# Substitutions in a nanobody against a DUF4926 protein

The target is a DUF4926 domain-containing protein from Bacillota, and the sequence used may be just one domain of it. Its site is a surface of strands and loops where nonpolar side chains lie among acidic ones.

Target sequence: MSFIELDTVVILKDYPNEGLKKGDIGVVVSVHTVPNEAYEIEFVDDEGKTKSIIVLEPHEIEKYVG

Starting nanobody (VHH): DVQLVESGGGLVQPGGSLRLSCAYSGSTAGILFMDWYRQAPGKERELVAGIVRIPSRGADSTNYADSVKGRFTISRDSAKNTVYLQMNSLKPEDTAVYYCNAIQIADFKRYSYWGQGTQVTVSS

Computed backbone of the complex, before any changes:
């Protein structure tokens, strides 16, 4: 698998309906393998609360390396 | 801005125990990861233990370096904005400066903060 739970990831394009932009950083909160490899990514607002959780495929994200 | 202050270091004999504290303050919303690292003279800084809380879950996840599993315990008291590292069965190889690190993920950005470190010396 390309990513594991609690990895920090960067999205590679905009998701306007979710209010997310290329370069936004989130955390992997679930890993799925069926029907295909997919990841639930949680994004946090400026108050430390969940902003959105979206499901993305491996090619839509990159592991953040600081 | 976030400030981290470590405390609890000192000199201890092999087999002894210490508890390190890392108090965090300032704009602390979105601090999801709190880690302890250590660096011995002439060595690279290494991860010792980490604790993670994701807002949607409500429960902490912890992880440990193999060299400290079963001897060290990381914990978090959110009411006191403090993370602890309980170090038991200390060995001379645990001698190092211990650093607290916080990773804040908020407003779609990631920030990393470090404390100044606290010395732990295990010597007979």
């Amino acid at each position: 698998m390309s990513f594991i739970e609690l990895d920090t990831v960067v999205i590679l394009k905009d998701y306007p309906n979710e209010g997310l932009k290329k370069g936004d950083i989130g955390v992997v909160v679930s890993v799925h393998t069926v029907p295909n490899e997919a990841y639930e990514i949680e994004f946090v607002d400026d108050e430390g609360k969940t902003k959105s959780i979206i499901v993305l495929e491996p090619h839509e994200i990159e592991k953040y390396v600081g | 801005d976030v400030q981290l202050v470590e405390s609890g270091g000192g000199l201890v004999q092999p087999g002894g125990s210490l508890r390190l504290s890392c108090a965090y303050s300032g704009s602390t919303a979105g601090i999801l990861f709190m880690d302890w690292y250590r660096q011995a003279p002439g060595k690279e800084r290494e991860l010792v233990a980490g604790i993670v809380r994701i807002p949607s879950r409500g429960a902490d996840s912890t992880n440990y370096a193999d060299s400290v599993k079963g001897r060290f315990t990381i914990s978090r008291d959110s009411a006191k904005n403090t993370v602890y590292l309980q170090m038991n069965s200390l060995k001379p190889e645990d001698t190092a400066v211990y650093y607290c690190n916080a990773i804040q993920i908020a407003d779609f950005k990631r920030y990393s903060y470090w404390g100044q470190g606290t010395q732990v010396t295990v010597s007979s």

Every structure and outcome here was computed rather than measured, with binding judged from predicted complexes. Residues are numbered sequentially along each chain, without an antibody numbering scheme. Each step was made on, and compared with, the best design so far, called the parent sequence.

Step 1. Were the binder to take on F33V, the predicted result would be weaker binding. Phe33, in CDR1, had rested against the target's Val27, and the variant could not be placed reliably on the target. Valine is nonpolar but much shorter, so it may have left a gap in this arrangement.

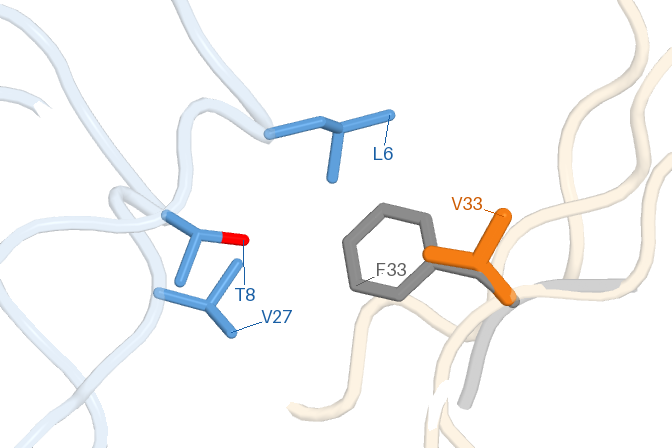
F33V (old side chain gray, new orange) is overlaid on the parent's pose by the target's Leu6, Thr8 and Val27 (blue). Here and below, any dashes link polar atoms that lie close in one sampled model; some don't hold up in repeat predictions, and the text doesn't count them.

Step 2. The F33V/S56I/F108K variant's engagement with the target was predicted to fade. Ser56, in CDR2, had hydrogen-bonded to the target's Glu42. Phe108, in CDR3, had lain against the target's Leu20, Asp24, Phe43 and Lys51 while pairing backbones with Ile25. The variant had no dependable pose, and the loss could not be assigned to one substitution.

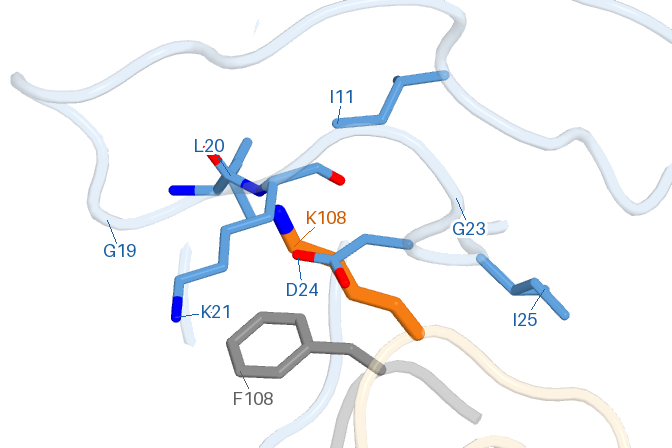
F108K is overlaid on the parent's pose near the target's Leu20, Lys21, Asp24 and Ile25.

Step 3. With D107F/F108Y/R110V in place, predicted binding fell. In CDR3, Asp107 had only grazed the target's Val44, Asp45 and Asp46, whereas Arg110 had leaned on the target's Thr8, Ile25 and Tyr64. Shortening that arginine or adding a hydroxyl to Phe108 could have disturbed packing, but the uncertain pose left the cause open.

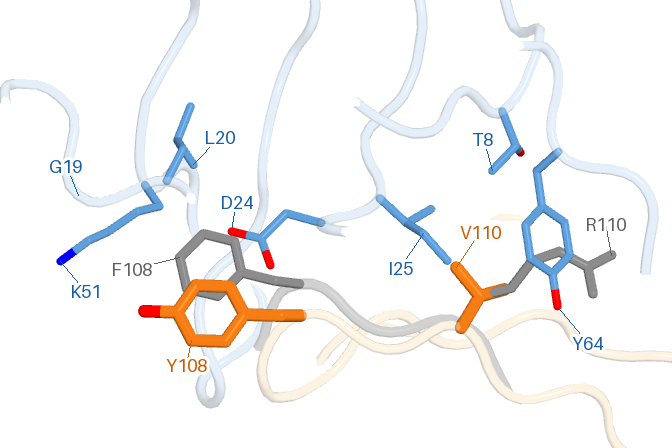
F108Y and R110V are overlaid on the parent's pose near the target's Thr8, Leu20, Asp24, Ile25 and Tyr64.

Step 4. The A106D change hurt binding in the prediction. Ala106, in CDR3, had sat at the edge of the target's Val44, Asp45 and Asp46. No trustworthy pose emerged, though repulsion between the new carboxylate and those two aspartates was a plausible cause.

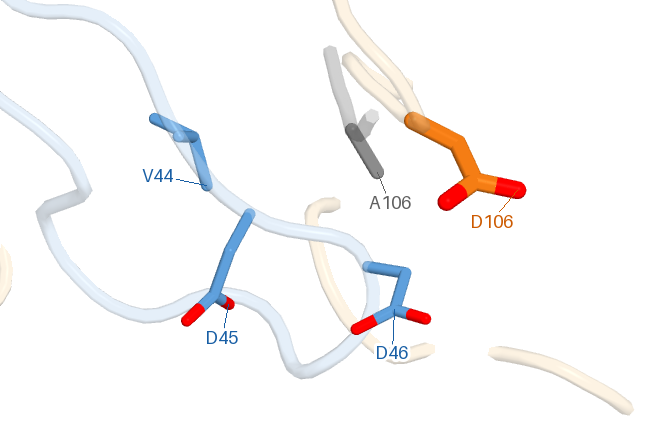
A106D is overlaid on the parent's pose beside the target's Val44, Asp45 and Asp46.

Step 5. Versus the parent sequence, V52G was predicted to bind worse. Val52, in CDR2, had made a nonpolar contact with the target's Leu6, and the variant's placement was uncertain. Glycine offers no side chain and loosens the backbone, either of which may have mattered here.

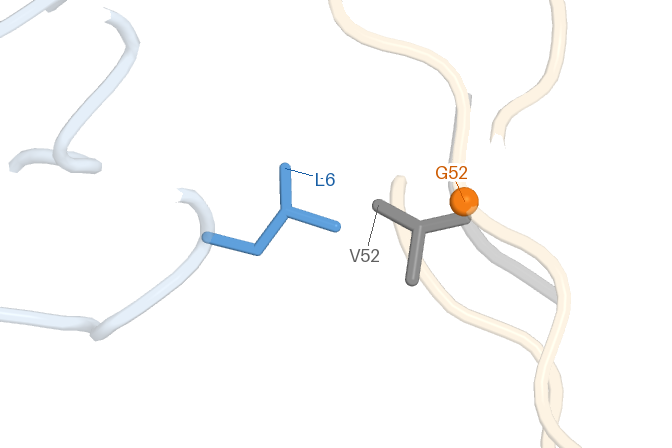
V52G is shown with the target's Leu6.

Step 6. Were the binder to adopt S112D, the predicted result would be a large improvement in binding. Neither serine nor aspartate at this CDR3 position kept a steady contact with the target. Elsewhere, the binder's Arg110 gained a hydrogen bond to the target's Thr8, while its Ile54 left the target's Val27. The effect was probably indirect, perhaps through the shape of CDR3, and the contacts hardly explained its size. S112D was carried forward.

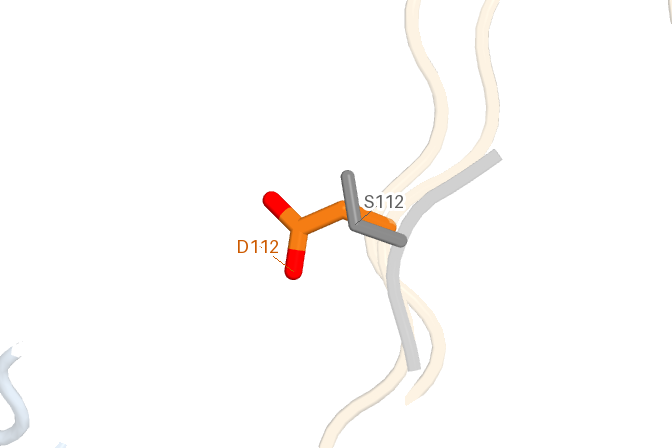
S112D is shown, with no target residue close enough to draw.

Step 7. The S56I variant's engagement with the target was expected to fade sharply. In the new parent sequence, Ser56 hydrogen-bonded to the target's Glu42 and, through its backbone, to both Glu42 and Thr50. The variant lacked a reliable pose. Isoleucine has no hydroxyl, which this arrangement of CDR2 may have needed.

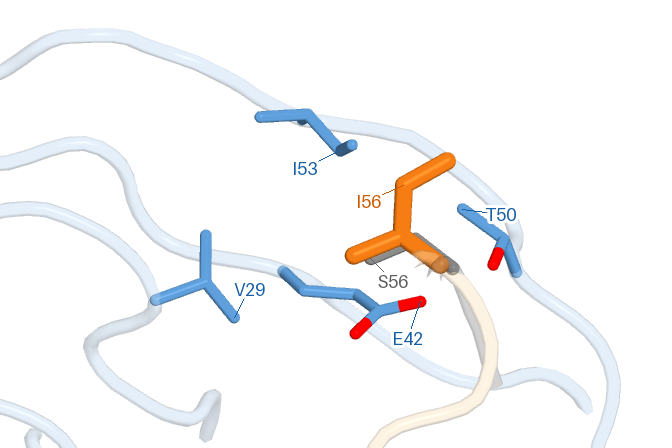
S56I is shown with the target's Val29, Glu42, Thr50 and Ile53.

Step 8. With V52G in place, now alongside Asp112, predicted binding fell. Val52 had touched the target's Leu6, whereas glycine held no steady contact, suggesting that the lost packing went uncompensated.

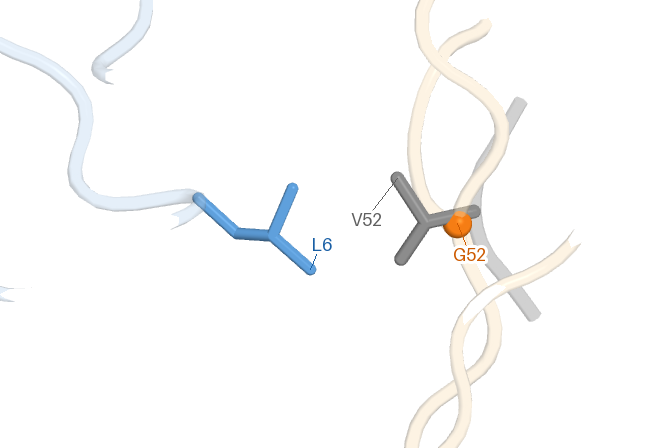
V52G is shown beside the target's Leu6.

Step 9. The V52G/S56I/F108K change badly hurt predicted binding. It removed the binder side chains that met the target's Leu6, Glu42 and the patch around Leu20, and no convincing pose was found. The first two substitutions had each been unfavorable alone on this parent, so little could be inferred about the lysine.

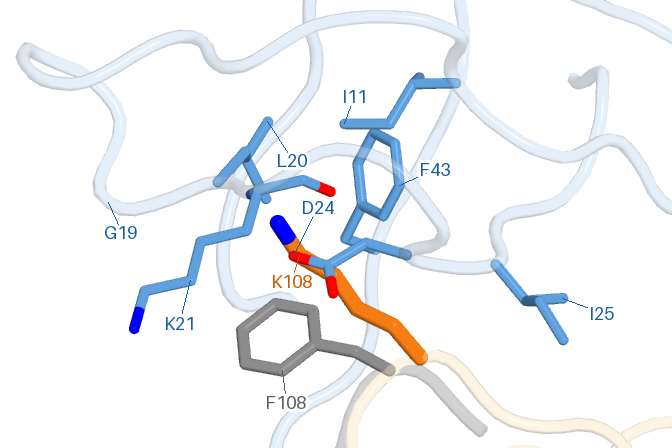
F108K is overlaid on the parent's pose near the target's Leu20, Asp24, Ile25 and Phe43.

Step 10. Versus the parent sequence, F33V/S56I/K109R was predicted to bind far worse. Phe33 by now covered the target's Leu6 as well as Val27, while Lys109, in CDR3, only brushed the target's Ile25. The variant's pose was unresolved. Since S56I alone had caused a large loss, the charge-preserving K109R could not be judged.

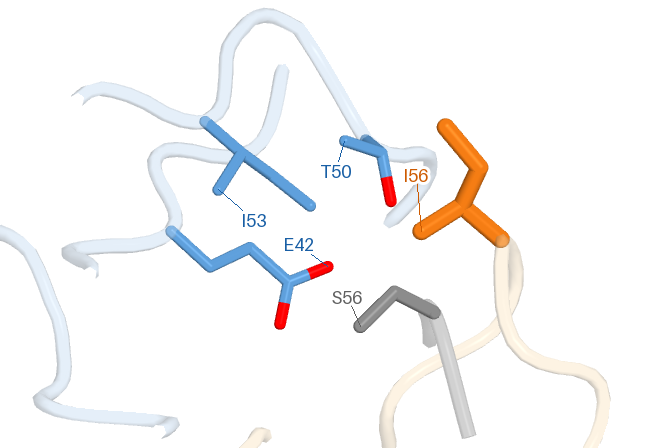
S56I is shown with the target's Glu42, Thr50 and Ile53.

Step 11. Were the binder to take on F33V alone, the predicted result would be a large loss of binding. Again the variant could not be placed with confidence. The Phe33 ring had spanned the target's Leu6 and Val27, a reach that valine probably could not match from this position.

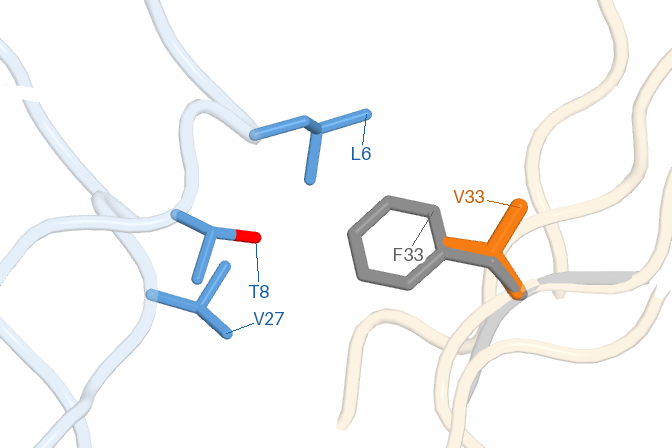
F33V is overlaid on the parent's pose near the target's Leu6, Thr8 and Val27.

Step 12. The S56A variant's engagement with the target was predicted to weaken greatly. Alanine removed only the hydroxyl that had bonded to the target's Glu42, yet no dependable pose remained. This suggested that, on this parent, the missing hydrogen bond could explain step 7 without invoking isoleucine's bulk.

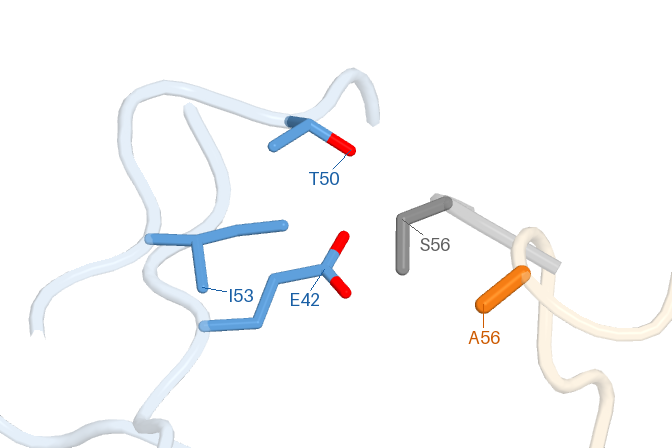
S56A is overlaid on the parent's pose near the target's Glu42, Thr50 and Ile53.

Step 13. With L32F/V52H/D107F in place, predicted binding fell steeply. Leu32, in CDR1, had skimmed the target's Val27 and Val44, and Val52 had met its Leu6. The binder's Asp107 had paired backbones with the target's Val44 and lain against Asp46. The new rings may have crowded the interface, but without a reliable pose none could be singled out.

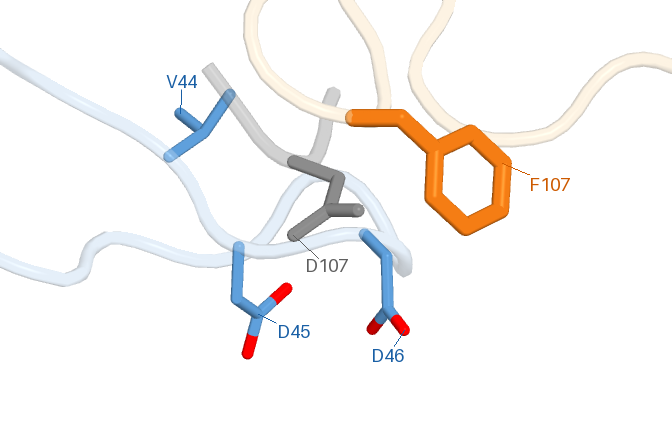
D107F is shown with the target's Val44, Asp45 and Asp46.

Step 14. The F33V/V52G/F108K change helped predicted binding. The binder shifted on the target, so that Val33 still met Leu6 and Val27, while Gly52 barely reached Leu6. Lys108 gave up phenylalanine's packing and backbone pairing for a salt bridge with the target's Asp24. The binder's Leu32 settled onto the target's Val27 and Val44, and its Pro55 moved from Val44 to Glu42. Contacts from the binder's Ala29 to the target's Glu47, and from its Ile54 to Leu6, disappeared.

F33V and V52G had each been unfavorable alone, so the substitutions seemingly worked together, perhaps with the smaller side chains permitting the new fit. F108K was never tested alone and could not be given the credit. All three were carried forward.

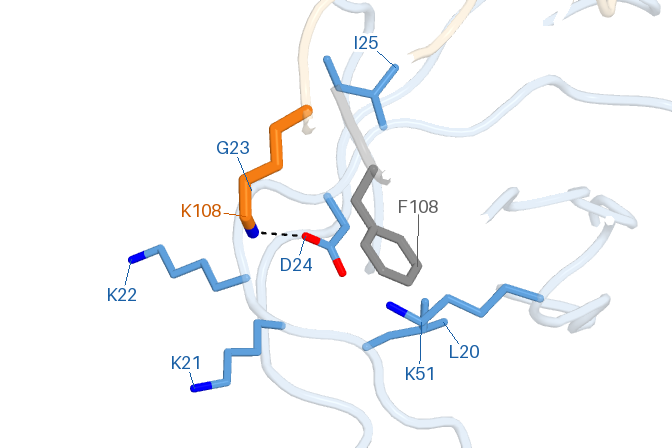
F108K is shown with the target's Leu20, Lys21, Asp24, Ile25 and Lys51.

Step 15. Versus the parent sequence, K108Y was predicted to bind far worse. Tyrosine could not keep Lys108's salt bridge to the target's Asp24, and the variant had no secure pose. An aromatic residue had served here originally, but the shifted arrangement apparently favored a positive charge.

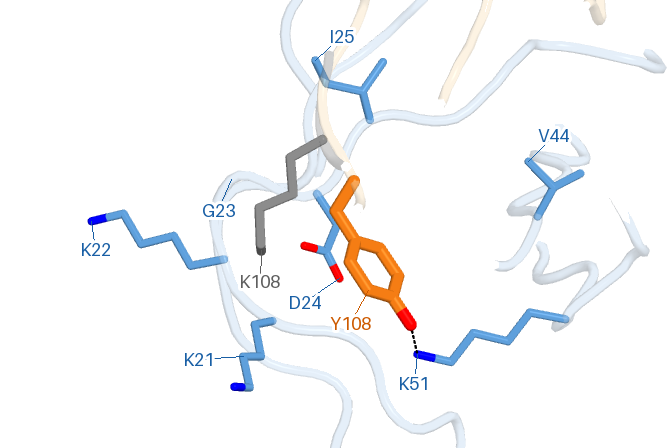
K108Y is overlaid on the parent's pose near the target's Lys21, Asp24, Ile25 and Lys51.

Step 16. Were the binder to adopt R53H, the predicted result would be a loss of binding. Arg53, in CDR2, had formed a salt bridge with the target's Glu42 and a hydrogen bond with Thr50. Histidine, shorter and mostly uncharged, made no lasting contact, which probably explained the loss. The binder's Asp107 gained a backbone hydrogen bond to the target's Asp46, but its Val33, Pro55 and Ser56 lost touch with the target's Val27, Ile53 and Glu40, respectively.

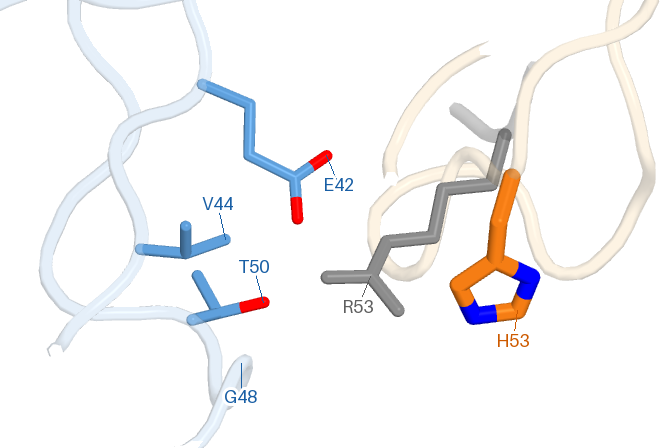
R53H is shown with the target's Glu42, Val44, Gly48 and Thr50.

Step 17. The S56I variant's engagement with the target was predicted to intensify greatly. In this parent, Ser56 bonded to the target's Glu40 rather than Glu42, and isoleucine traded that bond for packing against the target's Val29. The binder's Ile54 moved from Val29 to Glu42, while its Pro55 left Glu42 and Ile53. The binder's Gly30 and Arg53 both gained hydrogen bonds to the backbone of the target's Gly48. The contrast with step 7 suggested that the shifted pose had brought a nonpolar partner within reach and made the hydroxyl dispensable. S56I was carried forward.

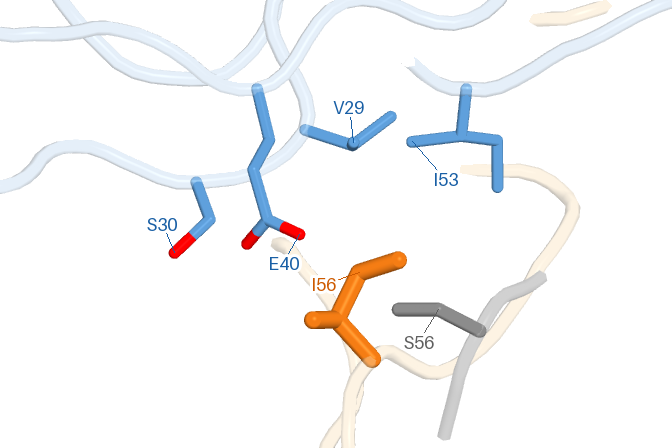
S56I is shown near the target's Val29, Ser30, Glu40 and Ile53, with the old binder overlaid on the new pose.

Step 18. With I105W in place, predicted binding fell sharply. Ile105, in CDR3, had packed against the target's Ile25 and Val44, whereas tryptophan kept only Ile25. The binder's Gly30, Ile54 and Arg110 lost their backbone pairing with the target's Gly48, packing on Thr50 and packing on Thr8, respectively. New contacts from the binder's Arg53 to the target's Val44 and Lys49, and from its Asn63 to Leu6, did not compensate. The indole was probably too bulky for this spot.

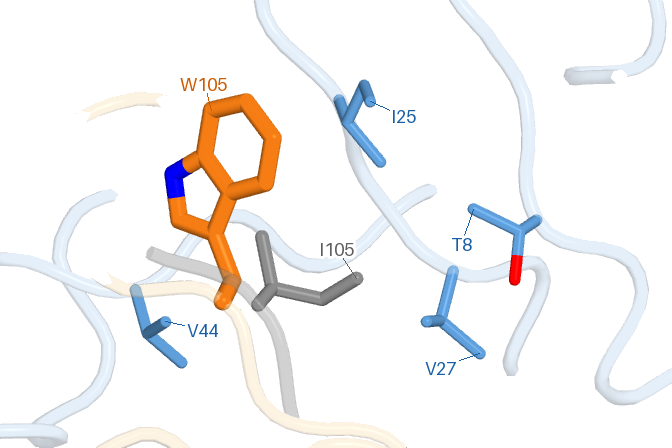
I105W is shown with the target's Thr8, Ile25, Val27 and Val44.

The best design was that of step 17, carrying F33V/V52G/S56I/F108K/S112D. It was predicted to bind far better than the starting nanobody, with a confidently modelled interface.

Final sequence: DVQLVESGGGLVQPGGSLRLSCAYSGSTAGILVMDWYRQAPGKERELVAGIGRIPIRGADSTNYADSVKGRFTISRDSAKNTVYLQMNSLKPEDTAVYYCNAIQIADKKRYDYWGQGTQVTVSS

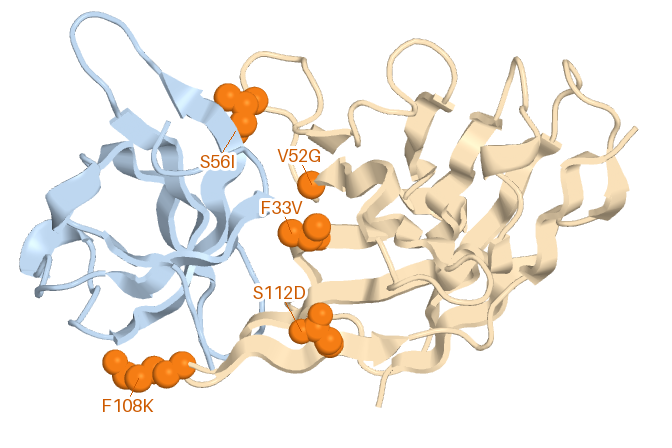
The final complex is shown with the target pale blue, the binder pale orange and the side chains that differ from the start as orange spheres.

Against this target, the predictions favored aliphatic side chains over the nonpolar strand surface: the binder's Leu32, Val33, Ile56 and Ile105 together covered the target's Leu6, Ile25, Val27, Val29 and Val44. They also favored long, positively charged side chains at the acidic positions, with the binder's Arg53, Arg57 and Lys108 meeting the target's Glu42, Glu40 and Asp24, respectively. The binder's Arg110 held the target's Thr8 and Tyr64, its Gly30 paired with the backbone of Gly48, and its framework Ser61 and Thr62 bonded to Val29 and Glu5. Aspartate was preferred at binder position 112 despite making no steady contact.

The predictions disfavored tryptophan at binder position 105, histidine at 53, tyrosine in place of Lys108 and, in the starting design, aspartate at 106 beside the target's acidic loop. Other preferences depended on context: Val33 and Gly52 were favored only together and with Lys108, and Ile56 only once that combination had shifted the pose.